Designing a nanobody against a campanulid Longin domain

How can a binder grip a site that mixes oily side chains with charged ones and exposed backbone? Here leucine, methionine and isoleucine lie among arginines and glutamates, so a partner must cover nonpolar surface while satisfying the polar groups beside it. The target is a Longin domain-containing protein from campanulids, possibly just one domain of it, and the binder is a nanobody. All structures and binding outcomes here are computed, and none comes from an experiment.

Target sequence: MVKLTIVGRVSDGLPLAKGPRYVDEENHNFAIYKQQGEFILQEISREALPPLRMIIRVDHHCLSYMVENGICFITLCDSSYPRKLAFHYLQDLQKEFEKFERSLIDKITKPYSFVKFGNSVFEVI

Starting nanobody: QVQLVESGGRLVQTGGSLRLSCAASGDTSILGEMGWFRQAPGKEREFVAAIYLSSGIEYYADSVAGRFTISRDNAKNTVALQMNSLKPEDTAIYYCAARPKDSRRFKYGYWGQGTQVTVSS

The two are predicted to dock like this:
Amino acid sequence: MVKLTIVGRVSDGLPLAKGPRYVDEENHNFAIYKQQGEFILQEISREALPPLRMIIRVDHHCLSYMVENGICFITLCDSSYPRKLAFHYLQDLQKEFEKFERSLIDKITKPYSFVKFGNSVFEVI
Amino acid sequence: QVQLVESGGRLVQTGGSLRLSCAASGDTSILGEMGWFRQAPGKEREFVAAIYLSSGIEYYADSVAGRFTISRDNAKNTVALQMNSLKPEDTAIYYCAARPKDSRRFKYGYWGQGTQVTVSS
Repeated sequence: MVKLTIVGRVSDGLPLAKGPRYVDEENHNFAIYKQQGEFILQEISREALPPLRMIIRVDHHCLSYMVENGICFITLCDSSYPRKLAFHYLQDLQKEFEKFERSLIDKITKPYSFVKFGNSVFEVI
Repeated sequence: QVQLVESGGRLVQTGGSLRLSCAASGDTSILGEMGWFRQAPGKEREFVAAIYLSSGIEYYADSVAGRFTISRDNAKNTVALQMNSLKPEDTAIYYCAARPKDSRRFKYGYWGQGTQVTVSS
């Protein structure tokens, strides 16, 4: 089961969007998942982690990430979640992200403020 | 200043398991991460797995995820690579590698001499 997804800008490590969009700030586990995803985004931005497809194990969860055109797609799943499904989901997210104008993305300066992407993509999930 | 010594490489059958170990010595307090790379004949060295020594966060190349598990013992300054479901394409020299805390590049400065793993059909 996918627990959290973060889309972030690699150049400065800024998280642009997250899903699912339901009541996440009130859940203690969600706060931990968010912190783990943000850590990975920062490590990619620092070039300490490579811009490749990678599997990260933290406690009883796995994070999968991929990087394309300076944008990082990270998803946190149960350890039993199939890795091929996680990457397929990330590839689908990347295809949806490419539909937005780069100039719109470049103007974003506040964390998690790319609400157009979250509303159009994560509302179905 | 930091020395890495691998052990455990040998011949195993397809589908078999093998555990590699790497011991670090010298000025080990500067290390932030240890991991494994491998190089098959005629190929470039490739990343396999690594672990952050302080947090215990593990990360894996896609090709080995789910089959290999990295672990650490900070008291002994060792990391291990448990390799399960081995395939002939896992045949390579496996190198232990390490880098300092807060390294900014995916670039390892400390290397072992390597240990040969051969997976036969």

Numbering is sequential along each chain, not by an antibody scheme. Initially the binder's CDR2 and neighbouring framework lie along the target strand M54 to V58, while CDR3 meets target R46 and the loop after it. Every swap is in the binder, and each design is compared with the parent, the best design so far.

What happens with Y59W, S103D and F106I together? Y59 rests against target L49, M54 and I56, and S103 makes a backbone hydrogen bond to target R46. F106 pairs its backbone with target E47 and covers A48 and P50.

Prediction: The design ranks far worse. It yields no reliable bound arrangement, so the responsible swap cannot be identified.

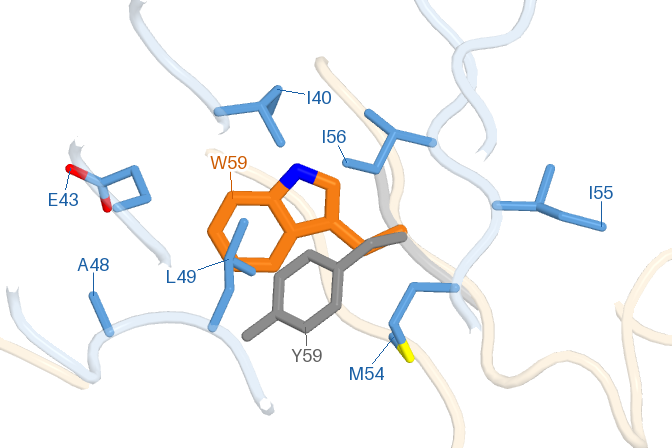
Y59W near target L49, M54 and I56, with the old side chain gray, the new one orange and target residues blue. Each close-up shows one of several predicted models, with close polar atoms joined by dashes; the text goes by what most predictions agree on, which may be fewer bonds.

How do E58Y and Y59Q fare? E58 holds target R57 through a backbone hydrogen bond and a salt bridge, while Y59 covers the nonpolar patch.

Prediction: Expected affinity falls sharply, and the binder's placement becomes uncertain. Losing a negative charge, an aromatic ring or both could be the cause.

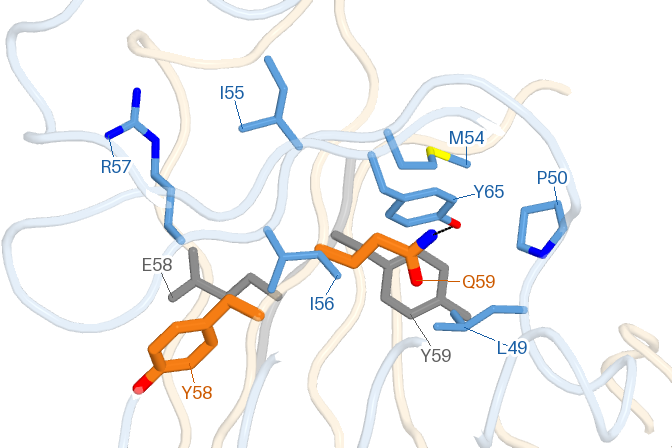
E58Y and Y59Q with target L49, M54, I56 and R57.

What follows from R105K and F106W in CDR3? R105 only grazes target E47, whereas F106 bonds to its backbone and lies against A48 and P50.

Prediction: Binding is predicted to improve, and this becomes the parent. W106 keeps those contacts and also reaches target L49 and M54, while K105 brushes E47 and A48. The larger ring plausibly covers more nonpolar surface, although the pair is not separated.

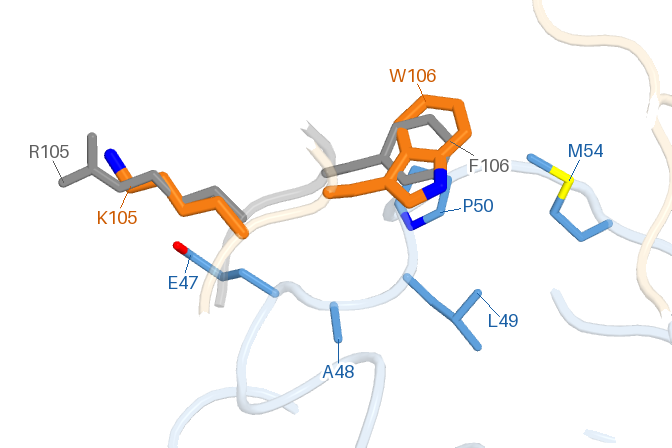
R105K and F106W with target E47, A48, L49, P50 and M54.

What about E58Y, Y59I and K105Q? E58 is paired with target R57, Y59 touches target L49 and I56, and K105 sits lightly against target E47 and A48.

Prediction: These swaps are expected to reduce affinity greatly, and no dependable complex emerges. Two charges and a ring go at once, so none can be singled out.

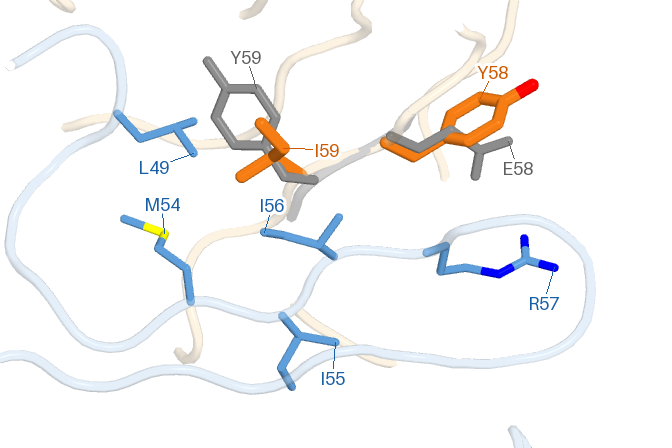
E58Y and Y59I with target L49, M54, I56 and R57.

What is the effect of I57R, R99V and S103K? I57 leans on target F39 and V58, R99 hydrogen-bonds to the backbone of target A48, and the S103 backbone bonds to target R46.

Prediction: The design ranks far below the parent, with no trustworthy pose. Adding positive charge near target arginines may be unfavorable, as may losing the R99 bond.

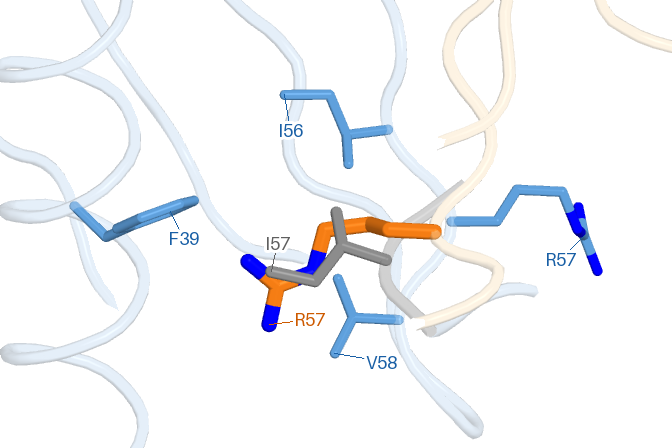
I57R with target F39, I56, R57 and V58.

What does S55T do alone? This CDR2 serine has no lasting contact with the target.

Prediction: Predicted affinity is about unchanged, and the parent stays. T55 is equally detached, so its extra methyl group probably has nothing to meet.

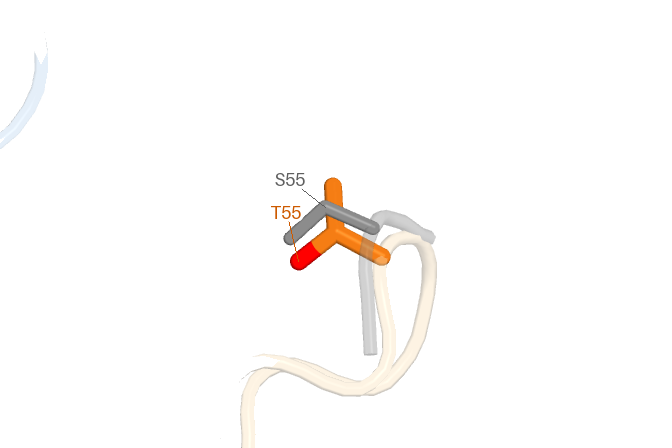
S55T, with no target residue near enough to draw.

How does the binder respond to R99T, S103D and W106F? R99 bonds to target A48 and S103 to target R46, while W106 bonds to target E47 and spans A48, L49, P50 and M54.

Prediction: The combination is predicted to diminish binding severely. T99 loses contact, D103 only skims target R46, and F106 retains just L49 and P50. Binder D62 gains contacts with target R53 and F87, but I57 leaves target F39 and E58 fits less closely against target R57. A loosened CDR3 is a likely cause.

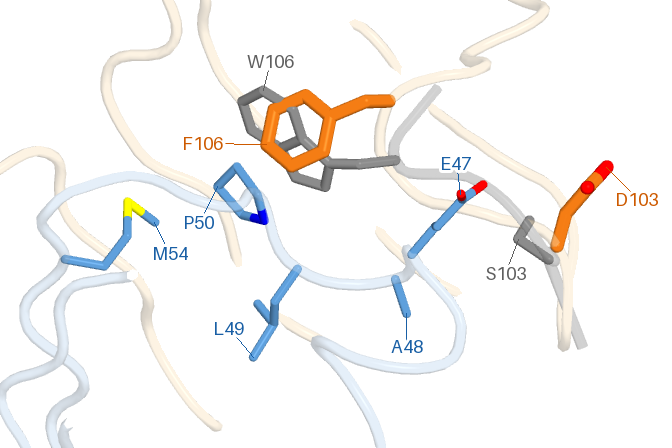
S103D and W106F with target E47, A48, L49, P50 and M54.

And W106Y by itself? The tryptophan lies across target A48, L49, P50 and M54, its backbone bonded to E47.

Prediction: Predicted affinity decreases steeply. Y106 keeps the backbone bond and most contacts, adding target E47 and P51 but losing M54, which binder Y59 picks up. The contacts alone do not explain so large a drop; the broader indole ring may simply fit this loop better.

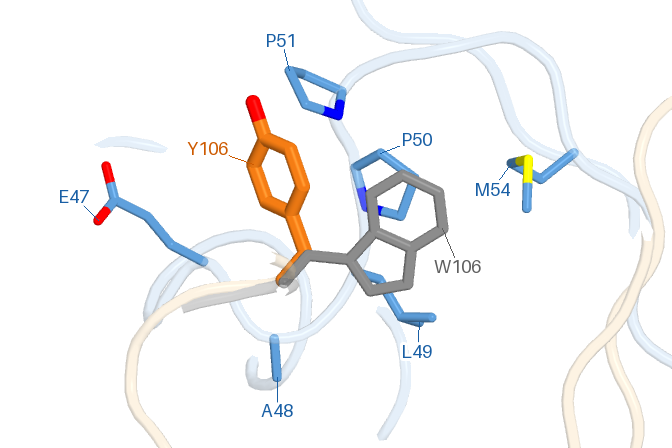
W106Y with target E47 to P51 and M54.

What comes of E58F with R99H? E58 forms the salt bridge to target R57, and R99 reaches the backbone of target A48.

Prediction: This ranks much worse, and the model cannot place the binder with confidence. Phenylalanine cannot form a salt bridge and histidine is shorter than arginine, so either could matter.

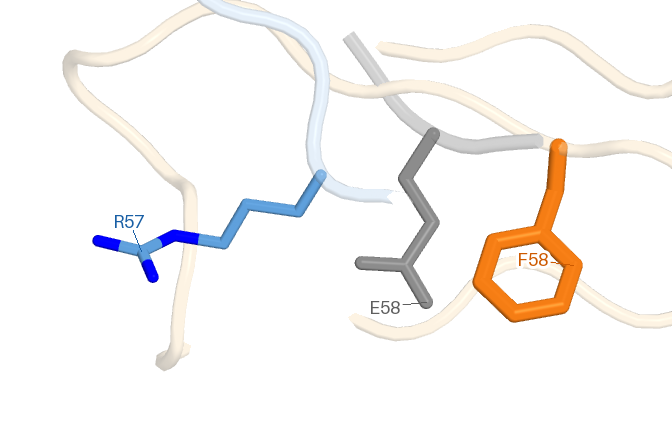
E58F with target R57.

What do I57T and D102S bring? I57 touches target F39 and V58, and D102 is at the fringe of target R46.

Prediction: The pair is expected to enhance affinity and is carried forward. T57 lightly touches target I56, R57 and V58, and S102 has no persistent partner. Binder D62 gains a backbone bond with target R53, and Y59 regains target M54. Meanwhile W106 leaves M54, and the bonds from binder Y52 and S103 to target E43 and R46 disappear. The binder seems to settle differently, but this trade does not clearly explain the gain.

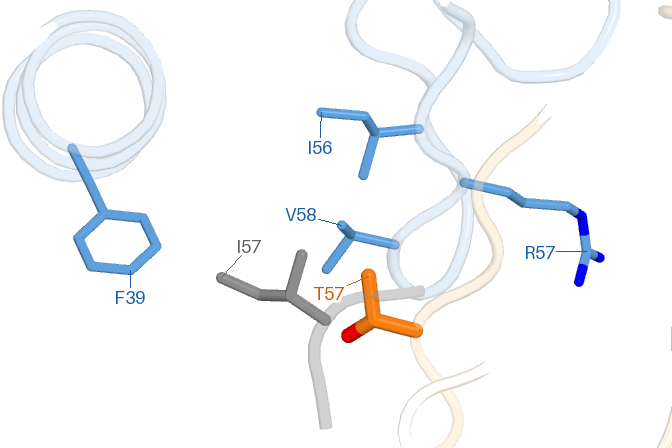
I57T with target F39, I56, R57 and V58.

How do T57K, Y59F and K105R compare? T57 skims the target strand, Y59 covers target L49, M54 and I56, and K105 now forms a salt bridge with target E47.

Prediction: Modelled binding weakens greatly, leaving no credible pose. As with I57R, a positive charge near target R57 is a suspect, though an unproven one.

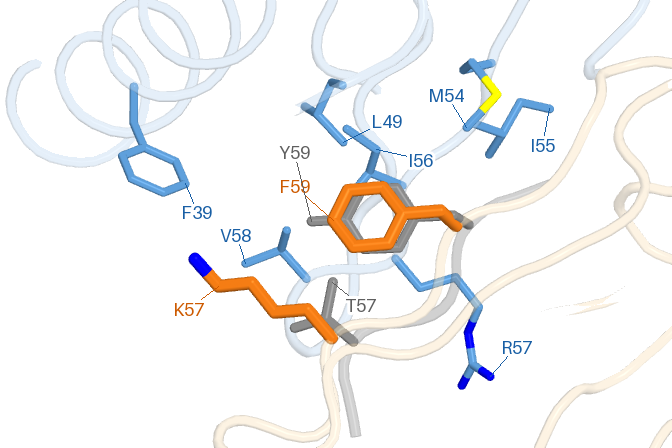
T57K and Y59F with target F39, L49, M54, I56 and R57.

What results from S55T, T57N and R104T? S55 is out of contact, T57 is only loosely against target I56 to V58, and R104 sits near the like charge of target R46.

Prediction: The design ranks better and takes over as parent. N57 settles against target V58, and T104 makes a backbone hydrogen bond to target R46. Relief of charge repulsion is a reasonable explanation, though N57 may contribute. T55 remains out of contact and made little difference alone.

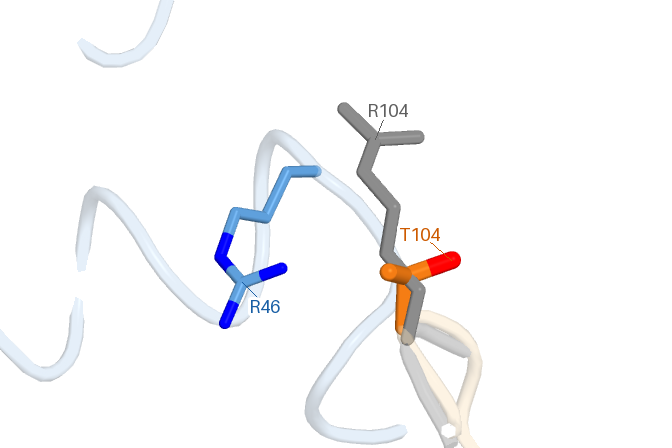
R104T with target R46.

What does Y52D change? By now this CDR2 tyrosine merely brushes target L49.

Prediction: Predicted affinity increases, so D52 joins the parent. It has no stable target contact, and binder Y59 loses target M54, so contacts do not account for the gain. A negative charge might suit this arginine-bearing site from a distance.

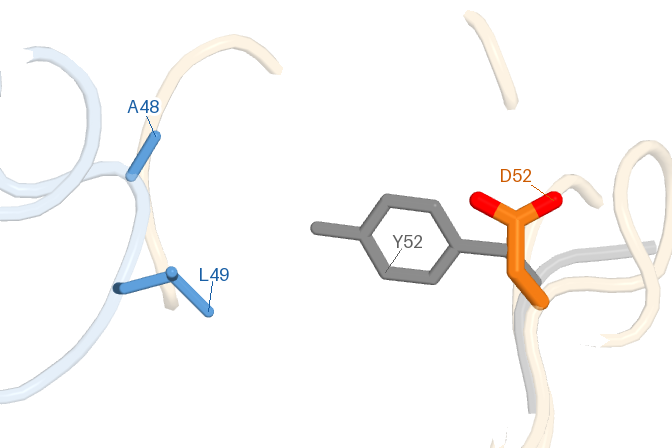
Y52D with target A48 and L49.

How does Y59R fare alone? The tyrosine rests on target L49 and I56.

Prediction: The swap is predicted to diminish binding greatly. R59 touches both residues and adds target M54, but it probably pays for holding a charge against a nonpolar patch. Touching more residues need not mean a better fit.

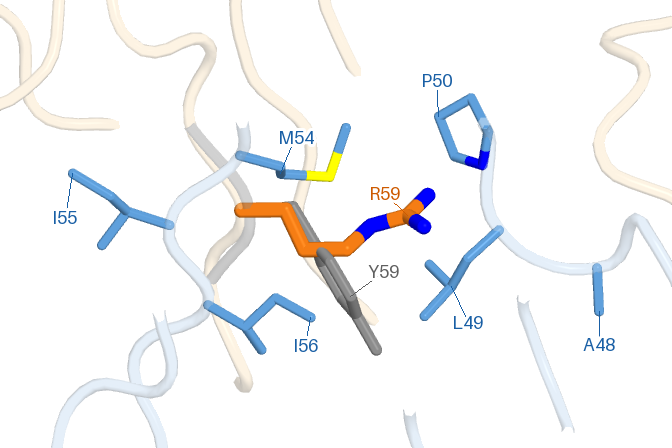
Y59R with target L49, M54 and I56.

What about N57S with K105Y? N57 lies against target V58, while K105 forms a salt bridge with target E47 and a hydrogen bond to the backbone of R46.

Prediction: The result ranks far worse, with no well-defined complex. Tyrosine cannot replace the lysine's charge, a likely cost, though the shorter S57 may share the blame.

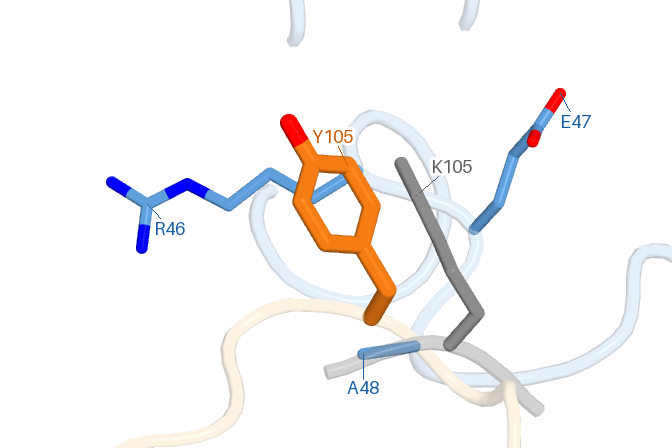
K105Y with target R46, E47 and A48.

What happens with E58D and Y59F? E58 lies against target R57, backbone bonded to backbone, and Y59 touches target L49 and I56.

Prediction: The pair is expected to reduce affinity. D58 keeps its contacts and forms a salt bridge to target R57, and F59 adds target M54, so the contacts do not explain the loss. The shorter acid or the missing hydroxyl could be responsible.

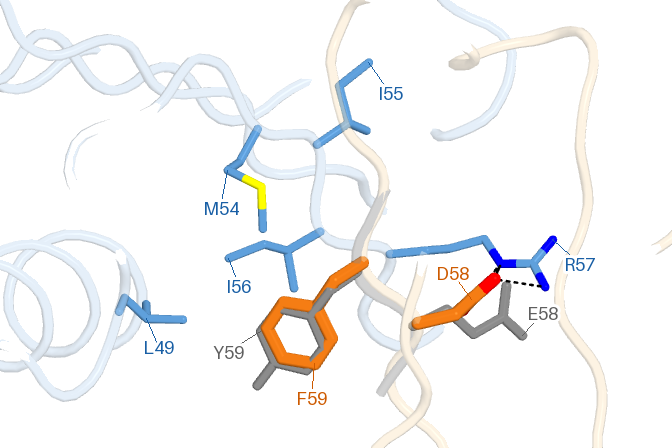
E58D and Y59F with target L49, M54, I56 and R57.

The best design overall carries Y52D, S55T, I57N, D102S, R104T, R105K and F106W. It ranks far better than the start, and its predicted interface is confident.

Final nanobody: QVQLVESGGRLVQTGGSLRLSCAASGDTSILGEMGWFRQAPGKEREFVAAIDLSTGNEYYADSVAGRFTISRDNAKNTVALQMNSLKPEDTAIYYCAARPKSSTKWKYGYWGQGTQVTVSS

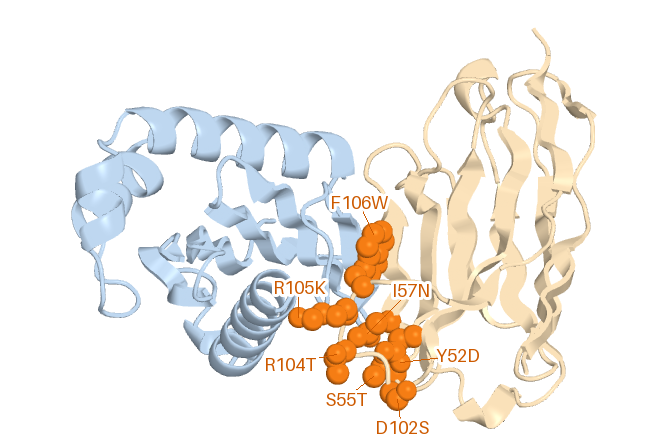
The final complex, with the target pale blue, the binder pale orange and changed side chains as orange spheres.

What does this target want from a binder? The predictions favor backbone pairing along its strand, with binder E58, Y60 and D62 meeting target R57, I55 and R53, and D62 adding a salt bridge to R53. They favor aromatic cover for the nonpolar surface: binder Y59 on target L49 and I56, F47 on target M54, and W106 across target A48 to P50. At the edges they favor binder K105 beside target E47, neutral polar residues at binder 57 and 104, and aspartate at 52.

The clearest swaps to avoid are Y59R and W106Y, each strongly unfavorable alone. Every design that replaces binder E58, Y59 or R99, or puts a positive charge at 57, also ranks worse, although most of that evidence comes from combined swaps.